User: What surface does this nanobody cover on its target, a glutaredoxin domain-containing protein from Bacillaceae?

Target: MKPILYTIDGCVECFQVRRHLLTANIEFREKNLLKDRKSATEVFTLVGEVIAPVFVDGEKIVKGLDICHL

Starting nanobody: EVQLVESGGGLVKPGGSLRLSCAASGFTFSEYVMAWFRQAPGKEREFVSAIFEDGDTNYADSVKGRFTISRDNAKNSLYLQMNSLRAEDTAVYYCAAARIRPSSERGKDKTTYWGQGTLVTVSS

This is the structural model for those sequences.
Amino acid sequence: MKPILYTIDGCVECFQVRRHLLTANIEFREKNLLKDRKSATEVFTLVGEVIAPVFVDGEKIVKGLDICHL
Amino acid sequence: EVQLVESGGGLVKPGGSLRLSCAASGFTFSEYVMAWFRQAPGKEREFVSAIFEDGDTNYADSVKGRFTISRDNAKNSLYLQMNSLRAEDTAVYYCAAARIRPSSERGKDKTTYWGQGTLVTVSS
Repeated sequence: MKPILYTIDGCVECFQVRRHLLTANIEFREKNLLKDRKSATEVFTLVGEVIAPVFVDGEKIVKGLDICHL
Repeated sequence: EVQLVESGGGLVKPGGSLRLSCAASGFTFSEYVMAWFRQAPGKEREFVSAIFEDGDTNYADSVKGRFTISRDNAKNSLYLQMNSLRAEDTAVYYCAAARIRPSSERGKDKTTYWGQGTLVTVSS
């Protein structure tokens, strides 16, 4: 399954990490926490808070600008 | 001085029912996503249900059709009606409150709060 990038609207970090993933040719699905209630609860479950950006690839979970090191 | 205080836990036989409550204070309750999580001994904390500011709800697949989340903004209270209880529902149940935010604000403002938990035991 493709990795998931969780984002919210108006998020500068989300824009930065999205650009990084695209430049690095890393495929992903994007889920918007403000538009998809299920996605908000997924992040809440995974990291204990409702934040973005969060990148999930199987068991690997990377938060914030750390995604730019992928 | 934010507080989330869970109550209503106890011992119940399989097939039984319990109603959990969470009394909230110290923040603007109506602006938060409210949720229930649970943690069984030796397991990771897992999502049970959430109710959003506008009343929309979400449930873990394992509890759909058996549990009902609700909130009363006038009483700053969150509820979980648990029906058709199974041994697998045995856990400490935690009330949680969250606002959706960018990760850059992580740890800067308190936007996520957790209660101390209430024990639910489902056993013959």

Expert: It covers a helix bearing target Arg37, Lys38, Ala40, Thr41, Phe44 and Thr45, using its framework and all three CDR loops. CDR3 also reaches a hydrophobic patch of target Ile8, Leu33, Leu34 and Val50, follows the loop from Glu49 to Ala52, and meets Glu13. Numbering is sequential along each chain, with no antibody scheme. All structures and outcomes here are computed rather than measured.

User: Does tyrosine in place of the binder's Phe52 improve binding, or is it a liability?

Expert: It's a predicted liability, so the start remains the running best. Phe52, in CDR2, lies against target Arg37, Ala40 and Thr41. The tyrosine variant yields no reliable bound structure, so contacts can't explain the cost of the added hydroxyl.

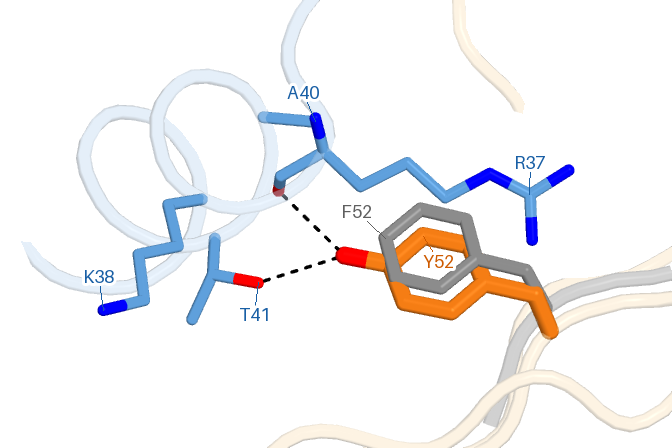
Tyrosine (orange) in place of binder Phe52 (gray), with target Arg37, Lys38, Ala40 and Thr41 in blue. Throughout, dashed lines are the polar contacts of just the one model drawn; the text goes by what most predictions agree on, which may be fewer bonds.

User: True or false: with aspartate in place of Asn58, the binder would outperform the running best.

Expert: True, it's predicted to, and the edit carries forward. This CDR2 asparagine touches target Lys38 and hydrogen-bonds to Thr41; aspartate keeps only the Thr41 interactions. Negative charge plausibly suits the basic residues nearby, though this model shows no new salt bridge.

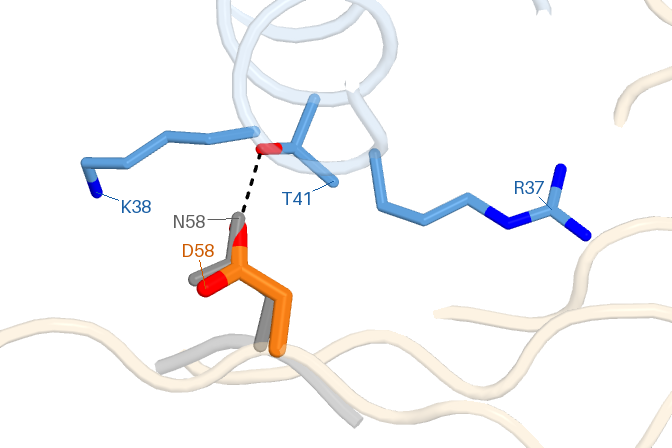
Aspartate in place of Asn58, with target Arg37, Lys38 and Thr41.

User: So if I introduce valine in place of Ile100, does binding go down?

Expert: Yes, predicted binding drops. Ile100, in CDR3, nestles against target Leu33, Leu34 and Val50. Valine, one carbon smaller, misses Leu33 and probably underfills the patch. Binder Arg106 also loses contact with target Ile51.

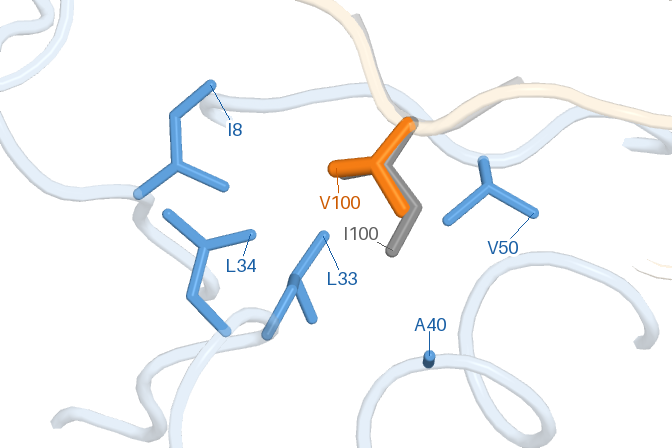
Valine in place of Ile100, with target Leu33, Leu34 and Val50.

User: Does leucine in place of Ile100 help or hurt?

Expert: It hurts in the prediction. Leucine keeps isoleucine's partners and adds target Ile8, so lost contacts aren't the explanation. Isoleucine's branching near the backbone may fit this spot better.

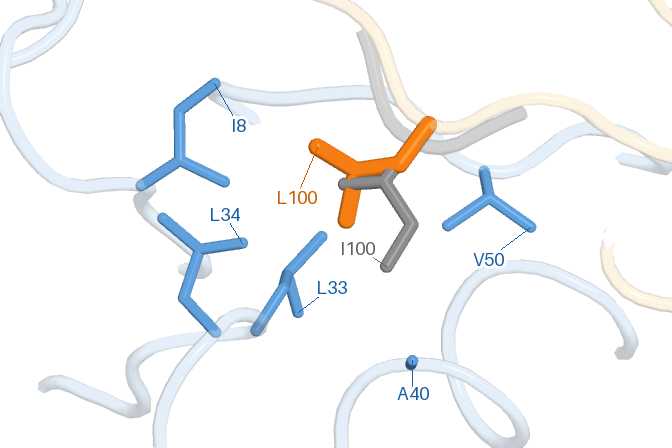
Leucine in place of Ile100, with target Ile8, Leu33, Leu34 and Val50.

User: True or false: valine in place of Arg101 would beat the running best.

Expert: True, as modelled, and it's kept. Both residues pair the CDR3 backbone with that of target Val50 and Ala52. Arginine's initial salt bridge to target Glu49 and contact with Ile51 are already absent in the running best. Valine favors an extended backbone and may steady the pairing, although binder Ser104 stops resting against target Glu13.

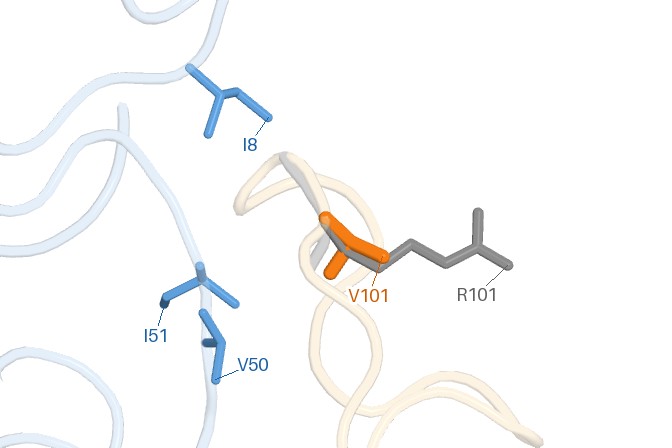
Valine in place of Arg101, with target Ile8, Val50 and Ile51.

User: If I put tyrosine in place of Ile100, does binding fall?

Expert: Yes, it's predicted to fall sharply. Tyrosine keeps the hydrophobic partners, reaches target Ala40 and hydrogen-bonds to Arg37. Meanwhile, contact with target Ile51 passes from binder Ser103 to Val101, suggesting that the bulky ring shifts the loop.

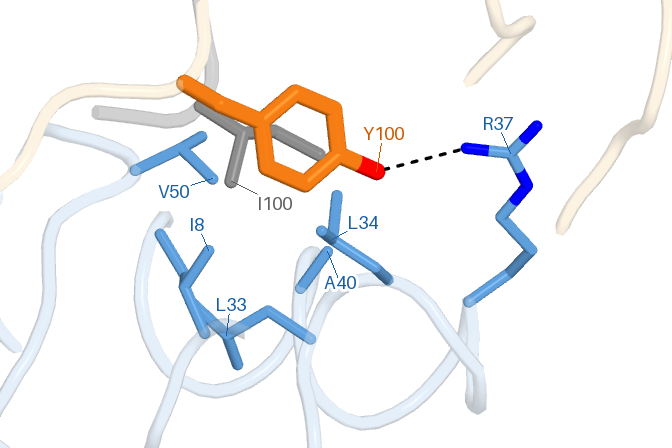
Tyrosine in place of Ile100, with target Leu33, Leu34, Arg37, Ala40 and Val50.

User: Is valine in place of Ala98 an improvement or a liability?

Expert: A large predicted liability. This CDR3 alanine tucks its methyl against target Phe44 and Val50. The valine variant can't be placed on the target with confidence, so crowding is only a plausible guess.

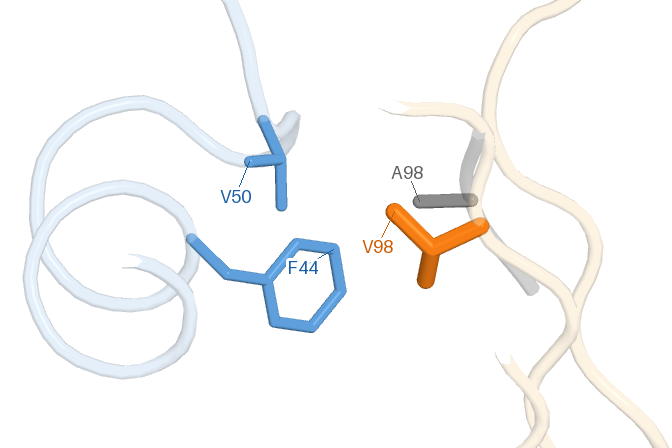
Valine in place of Ala98, with target Phe44 and Val50.

User: True or false: serine in place of Arg106 would outperform the running best.

Expert: True, predicted binding improves, and serine stays. The CDR3 arginine forms a salt bridge with target Glu49 and touches Ile51, but sits near positively charged Lys63. Serine hydrogen-bonds to Glu49 and still touches Ile51. Shedding bulk and repulsion may outweigh losing both the salt bridge and binder Ser104's backbone hydrogen bond to target Glu13.

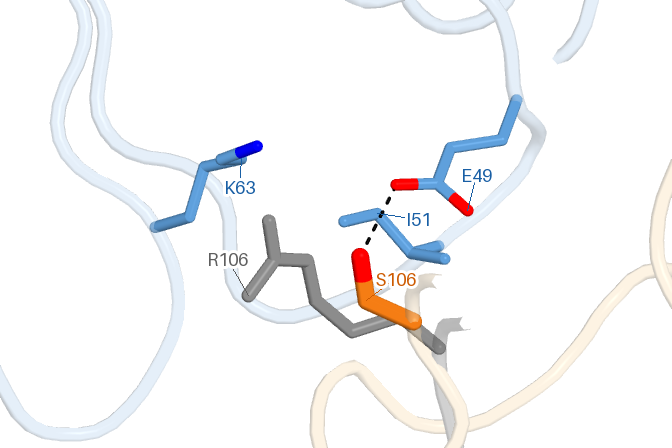
Serine in place of Arg106, with target Glu49, Ile51 and Lys63.

User: So with histidine in place of Ser106, does binding go down?

Expert: Yes, computed binding drops. Histidine keeps the hydrogen bond to target Glu49 and leans on that residue, but leaves Ile51. Binder Ser104 regains its bond to target Glu13, which apparently doesn't compensate for accommodating a ring.

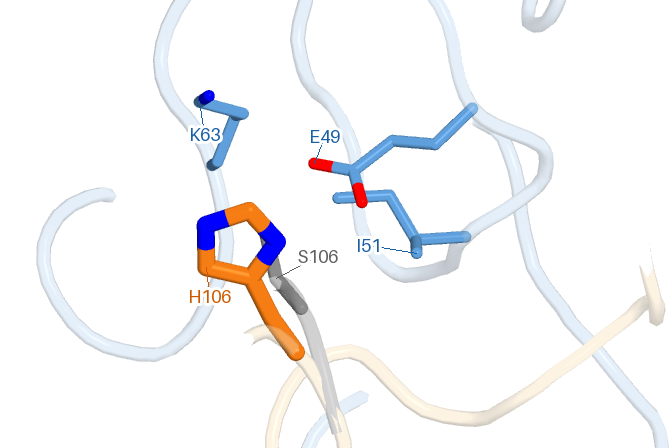
Histidine in place of Ser106, with target Glu49, Ile51 and Lys63.

User: Does aspartate in place of Phe52 improve binding or weaken it?

Expert: It greatly weakens predicted binding. Aspartate touches target Arg37 but leaves Ala40 and Thr41, which the ring covers. Binder Asp56 also loses its salt bridge to Arg37, and Asp58 its hydrogen bond to Thr41. Another acid may unsettle an already acidic CDR2.

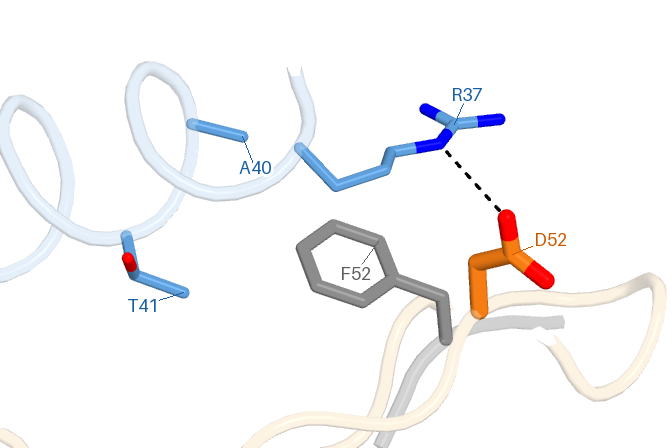
Aspartate in place of Phe52, with target Arg37, Ala40 and Thr41.

User: True or false: tyrosine in place of Ser106 would bind better than the running best.

Expert: False, it's expected to do far worse. Tyrosine rests on target Glu49 without serine's hydrogen bond or its contact with Ile51. The ring is probably too long to position its hydroxyl usefully.

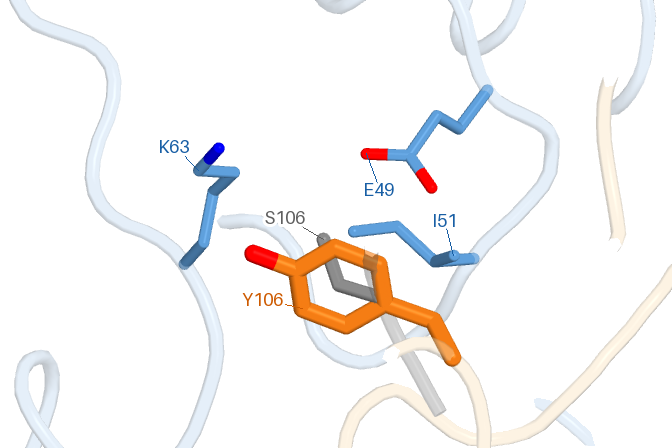
Tyrosine in place of Ser106, with target Glu49, Ile51 and Lys63.

User: If I introduce tryptophan in place of Phe52, does binding drop?

Expert: No, it holds about steady in the prediction, and phenylalanine stays. Tryptophan retains only target Arg37, and binder Asp58 stops pressing against target Thr41. New hydrogen bonds may offset this, from binder Ser104 to target Glu13 and from binder Trp114 to the backbone of target Gly48.

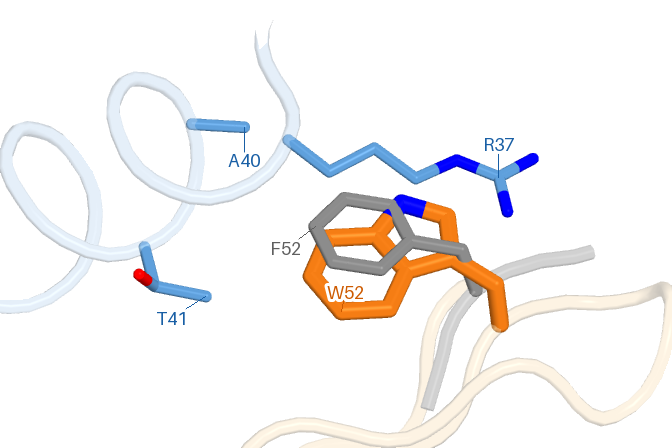
Tryptophan in place of Phe52, with target Arg37, Ala40 and Thr41.

User: Does threonine in place of Asp109 improve binding, or is it a liability?

Expert: It improves predicted binding and joins the running best. Neither residue consistently touches the target, so the effect may come through CDR3's shape. The backbones of binder Ser103 and Ser104 gain hydrogen bonds to target Glu13, and binder Thr112 reaches target Phe44. Ser103 gives up its side-chain bond to Glu13 and its contact with target Ile51.

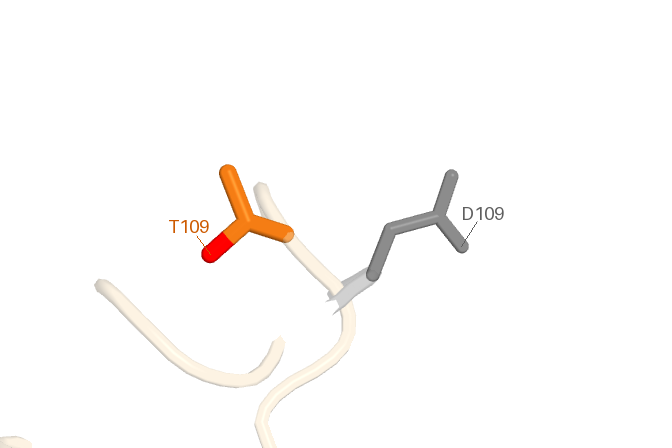
Threonine in place of Asp109, with the old binder laid onto the new pose and no target residue close enough to draw.

User: True or false: isoleucine in place of Val101 would outperform the running best.

Expert: False, it's predicted to underperform. Isoleucine keeps the backbone pairing and adds contact with target Ile51. Binder Ser103 and Ser104 gain interactions too, while binder Trp114 leaves target Gly48. These contacts don't readily explain the decline.

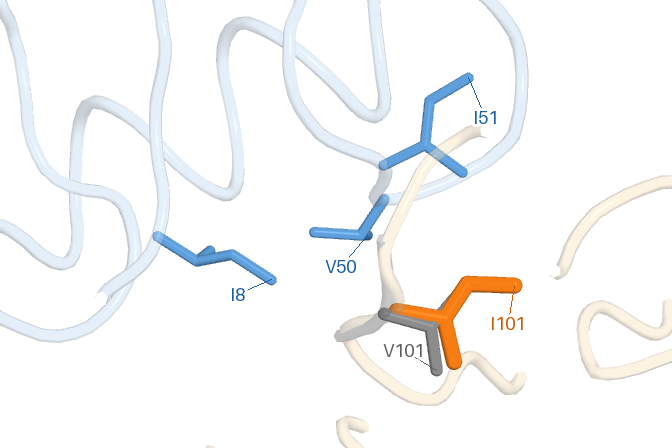
Isoleucine in place of Val101, with target Ile8, Val50 and Ile51.

User: So does binding go down with histidine in place of Phe52?

Expert: Yes, steeply, according to the model. Histidine hydrogen-bonds to target Thr41 and the backbone of Arg37, but loses the packing on Ala40 and Thr41. One salt bridge to Arg37 moves from binder Asp56 to Glu53, and a contact with target Phe44 moves from binder Ala96 to Val33. Polar bonds seem a poor substitute for a broad hydrophobic ring.

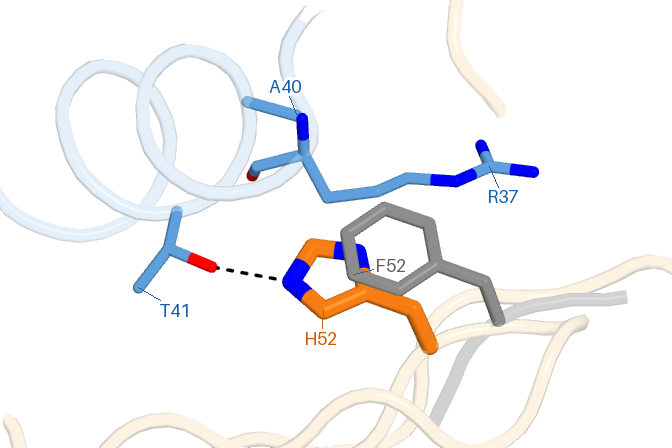
Histidine in place of Phe52, with target Arg37, Ala40 and Thr41.

User: Is tyrosine in place of Ser103 a gain or a liability?

Expert: Neither; it's predicted to be about neutral, so serine stays. Tyrosine keeps the CDR3 backbone bond to target Ala52 and lies across target Ile51, Lys63 and Gly64, but loses the backbone bond to Glu13. The changes may cancel out.

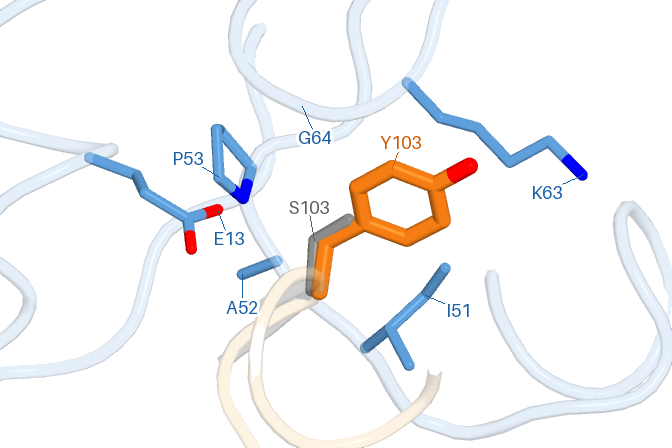
Tyrosine in place of Ser103, with target Glu13, Ile51, Ala52, Lys63 and Gly64.

User: True or false: tyrosine in place of Ile100 would improve the current running best, which carries Ser106 and Thr109.

Expert: False, predicted binding is again far worse. Tyrosine adds target Ile8, Ala40 and a hydrogen bond to Arg37, and neighboring binder residues gain contacts. However, binder Ala96, Ser103 and Thr112 lose interactions with target Phe44, Glu13 and Glu49, respectively. As in the earlier trial, the ring seems to displace CDR3.

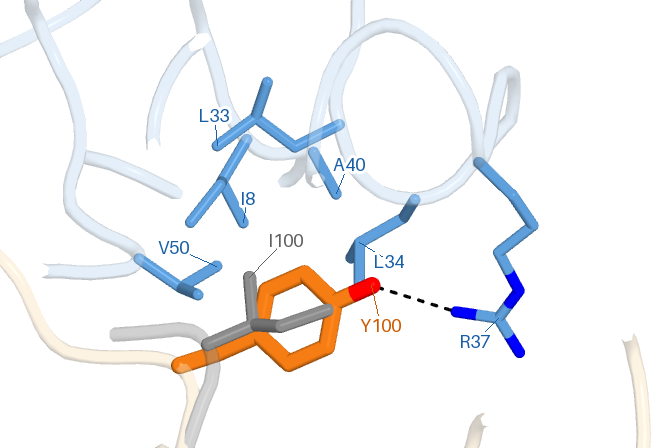
Tyrosine in place of Ile100, with target Ile8, Leu33, Leu34, Arg37, Ala40 and Val50.

User: And if I put aspartate in place of Phe52 on this running best, does binding go down?

Expert: Yes, computed binding drops heavily. Aspartate now forms a salt bridge with target Arg37, as does binder Glu53, but binder Asp56 and Asp58 lose theirs with target Arg37 and Lys38. Rearranged charge pairs apparently can't replace the ring's coverage of target Ala40 and Thr41.

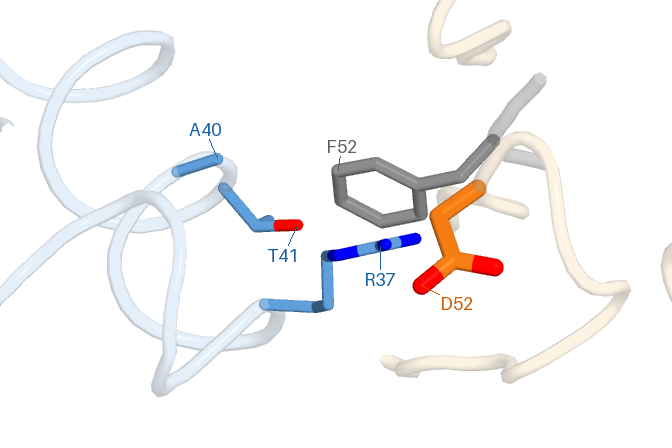
Aspartate in place of Phe52, with target Arg37, Ala40 and Thr41.

User: Does arginine in place of Ser106 help or hurt?

Expert: It hurts predicted binding, so serine stays. Arginine trades the hydrogen bond to target Glu49 for a salt bridge and touches Ile51, but again brings positive charge near Lys63, a likely cost. Binder Ser103 also loses its backbone bond to target Glu13.

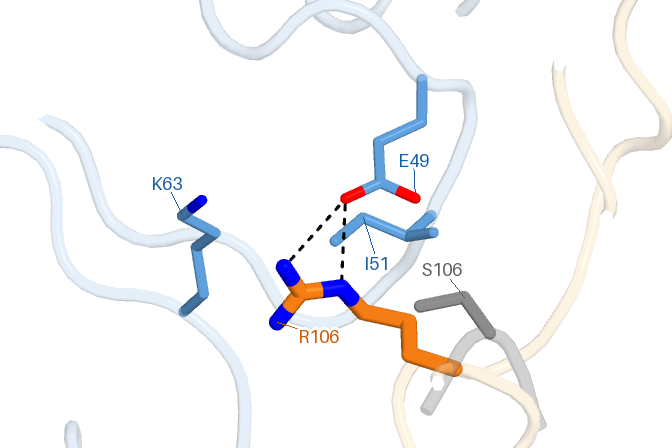
Arginine in place of Ser106, with target Glu49, Ile51 and Lys63.

User: Which variant ranks highest overall?

Expert: The one with aspartate in place of Asn58, valine in place of Arg101, serine in place of Arg106 and threonine in place of Asp109. It's predicted to bind far better than the start, with a confidently modelled interface.

Its sequence: EVQLVESGGGLVKPGGSLRLSCAASGFTFSEYVMAWFRQAPGKEREFVSAIFEDGDTDYADSVKGRFTISRDNAKNSLYLQMNSLRAEDTAVYYCAAARIVPSSESGKTKTTYWGQGTLVTVSS

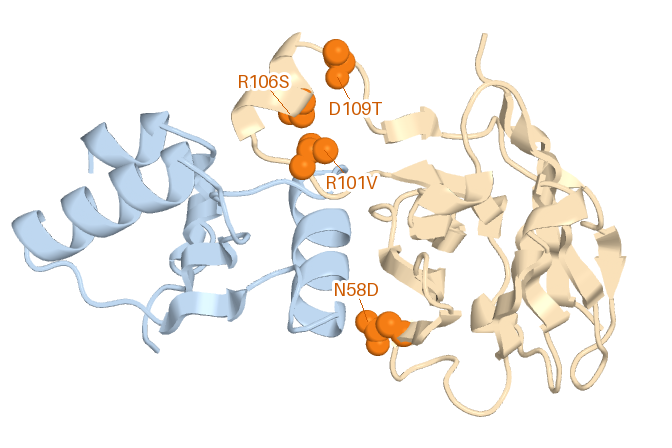
The final complex, with the target pale blue, the binder pale orange and side chains that differ from the start as orange spheres.

User: What does this target want from a binder?

Expert: The predictions favor hydrophobic coverage of its helix, edged with acids. Binder Ala35, Phe37, Ala96, Ala98, Thr112 and Trp114 surround target Phe44, and binder Phe47 covers target Thr41 and Thr45, though of these only Ala98 is varied. Binder position 52 does best with phenylalanine or tryptophan. Beside it, binder Asp54 and Asp56 pair with target Arg37, and binder Asp58 with target Lys38 and Thr41.

In CDR3, they favor isoleucine at 100 for the hydrophobic patch, valine at 101 where the backbones pair, a small, neutral serine at 106 beside target Glu49, and threonine over aspartate at 109, outside the interface. Position 103 accepts serine or tyrosine.

They argue against aspartate, histidine or tyrosine at binder position 52, valine at 98, resizing or rebranching 100, side chains longer than valine at 101, and rings or positive charge at 106. Extra contacts alone are a poor guide here, since several variants gain them and still lose predicted affinity.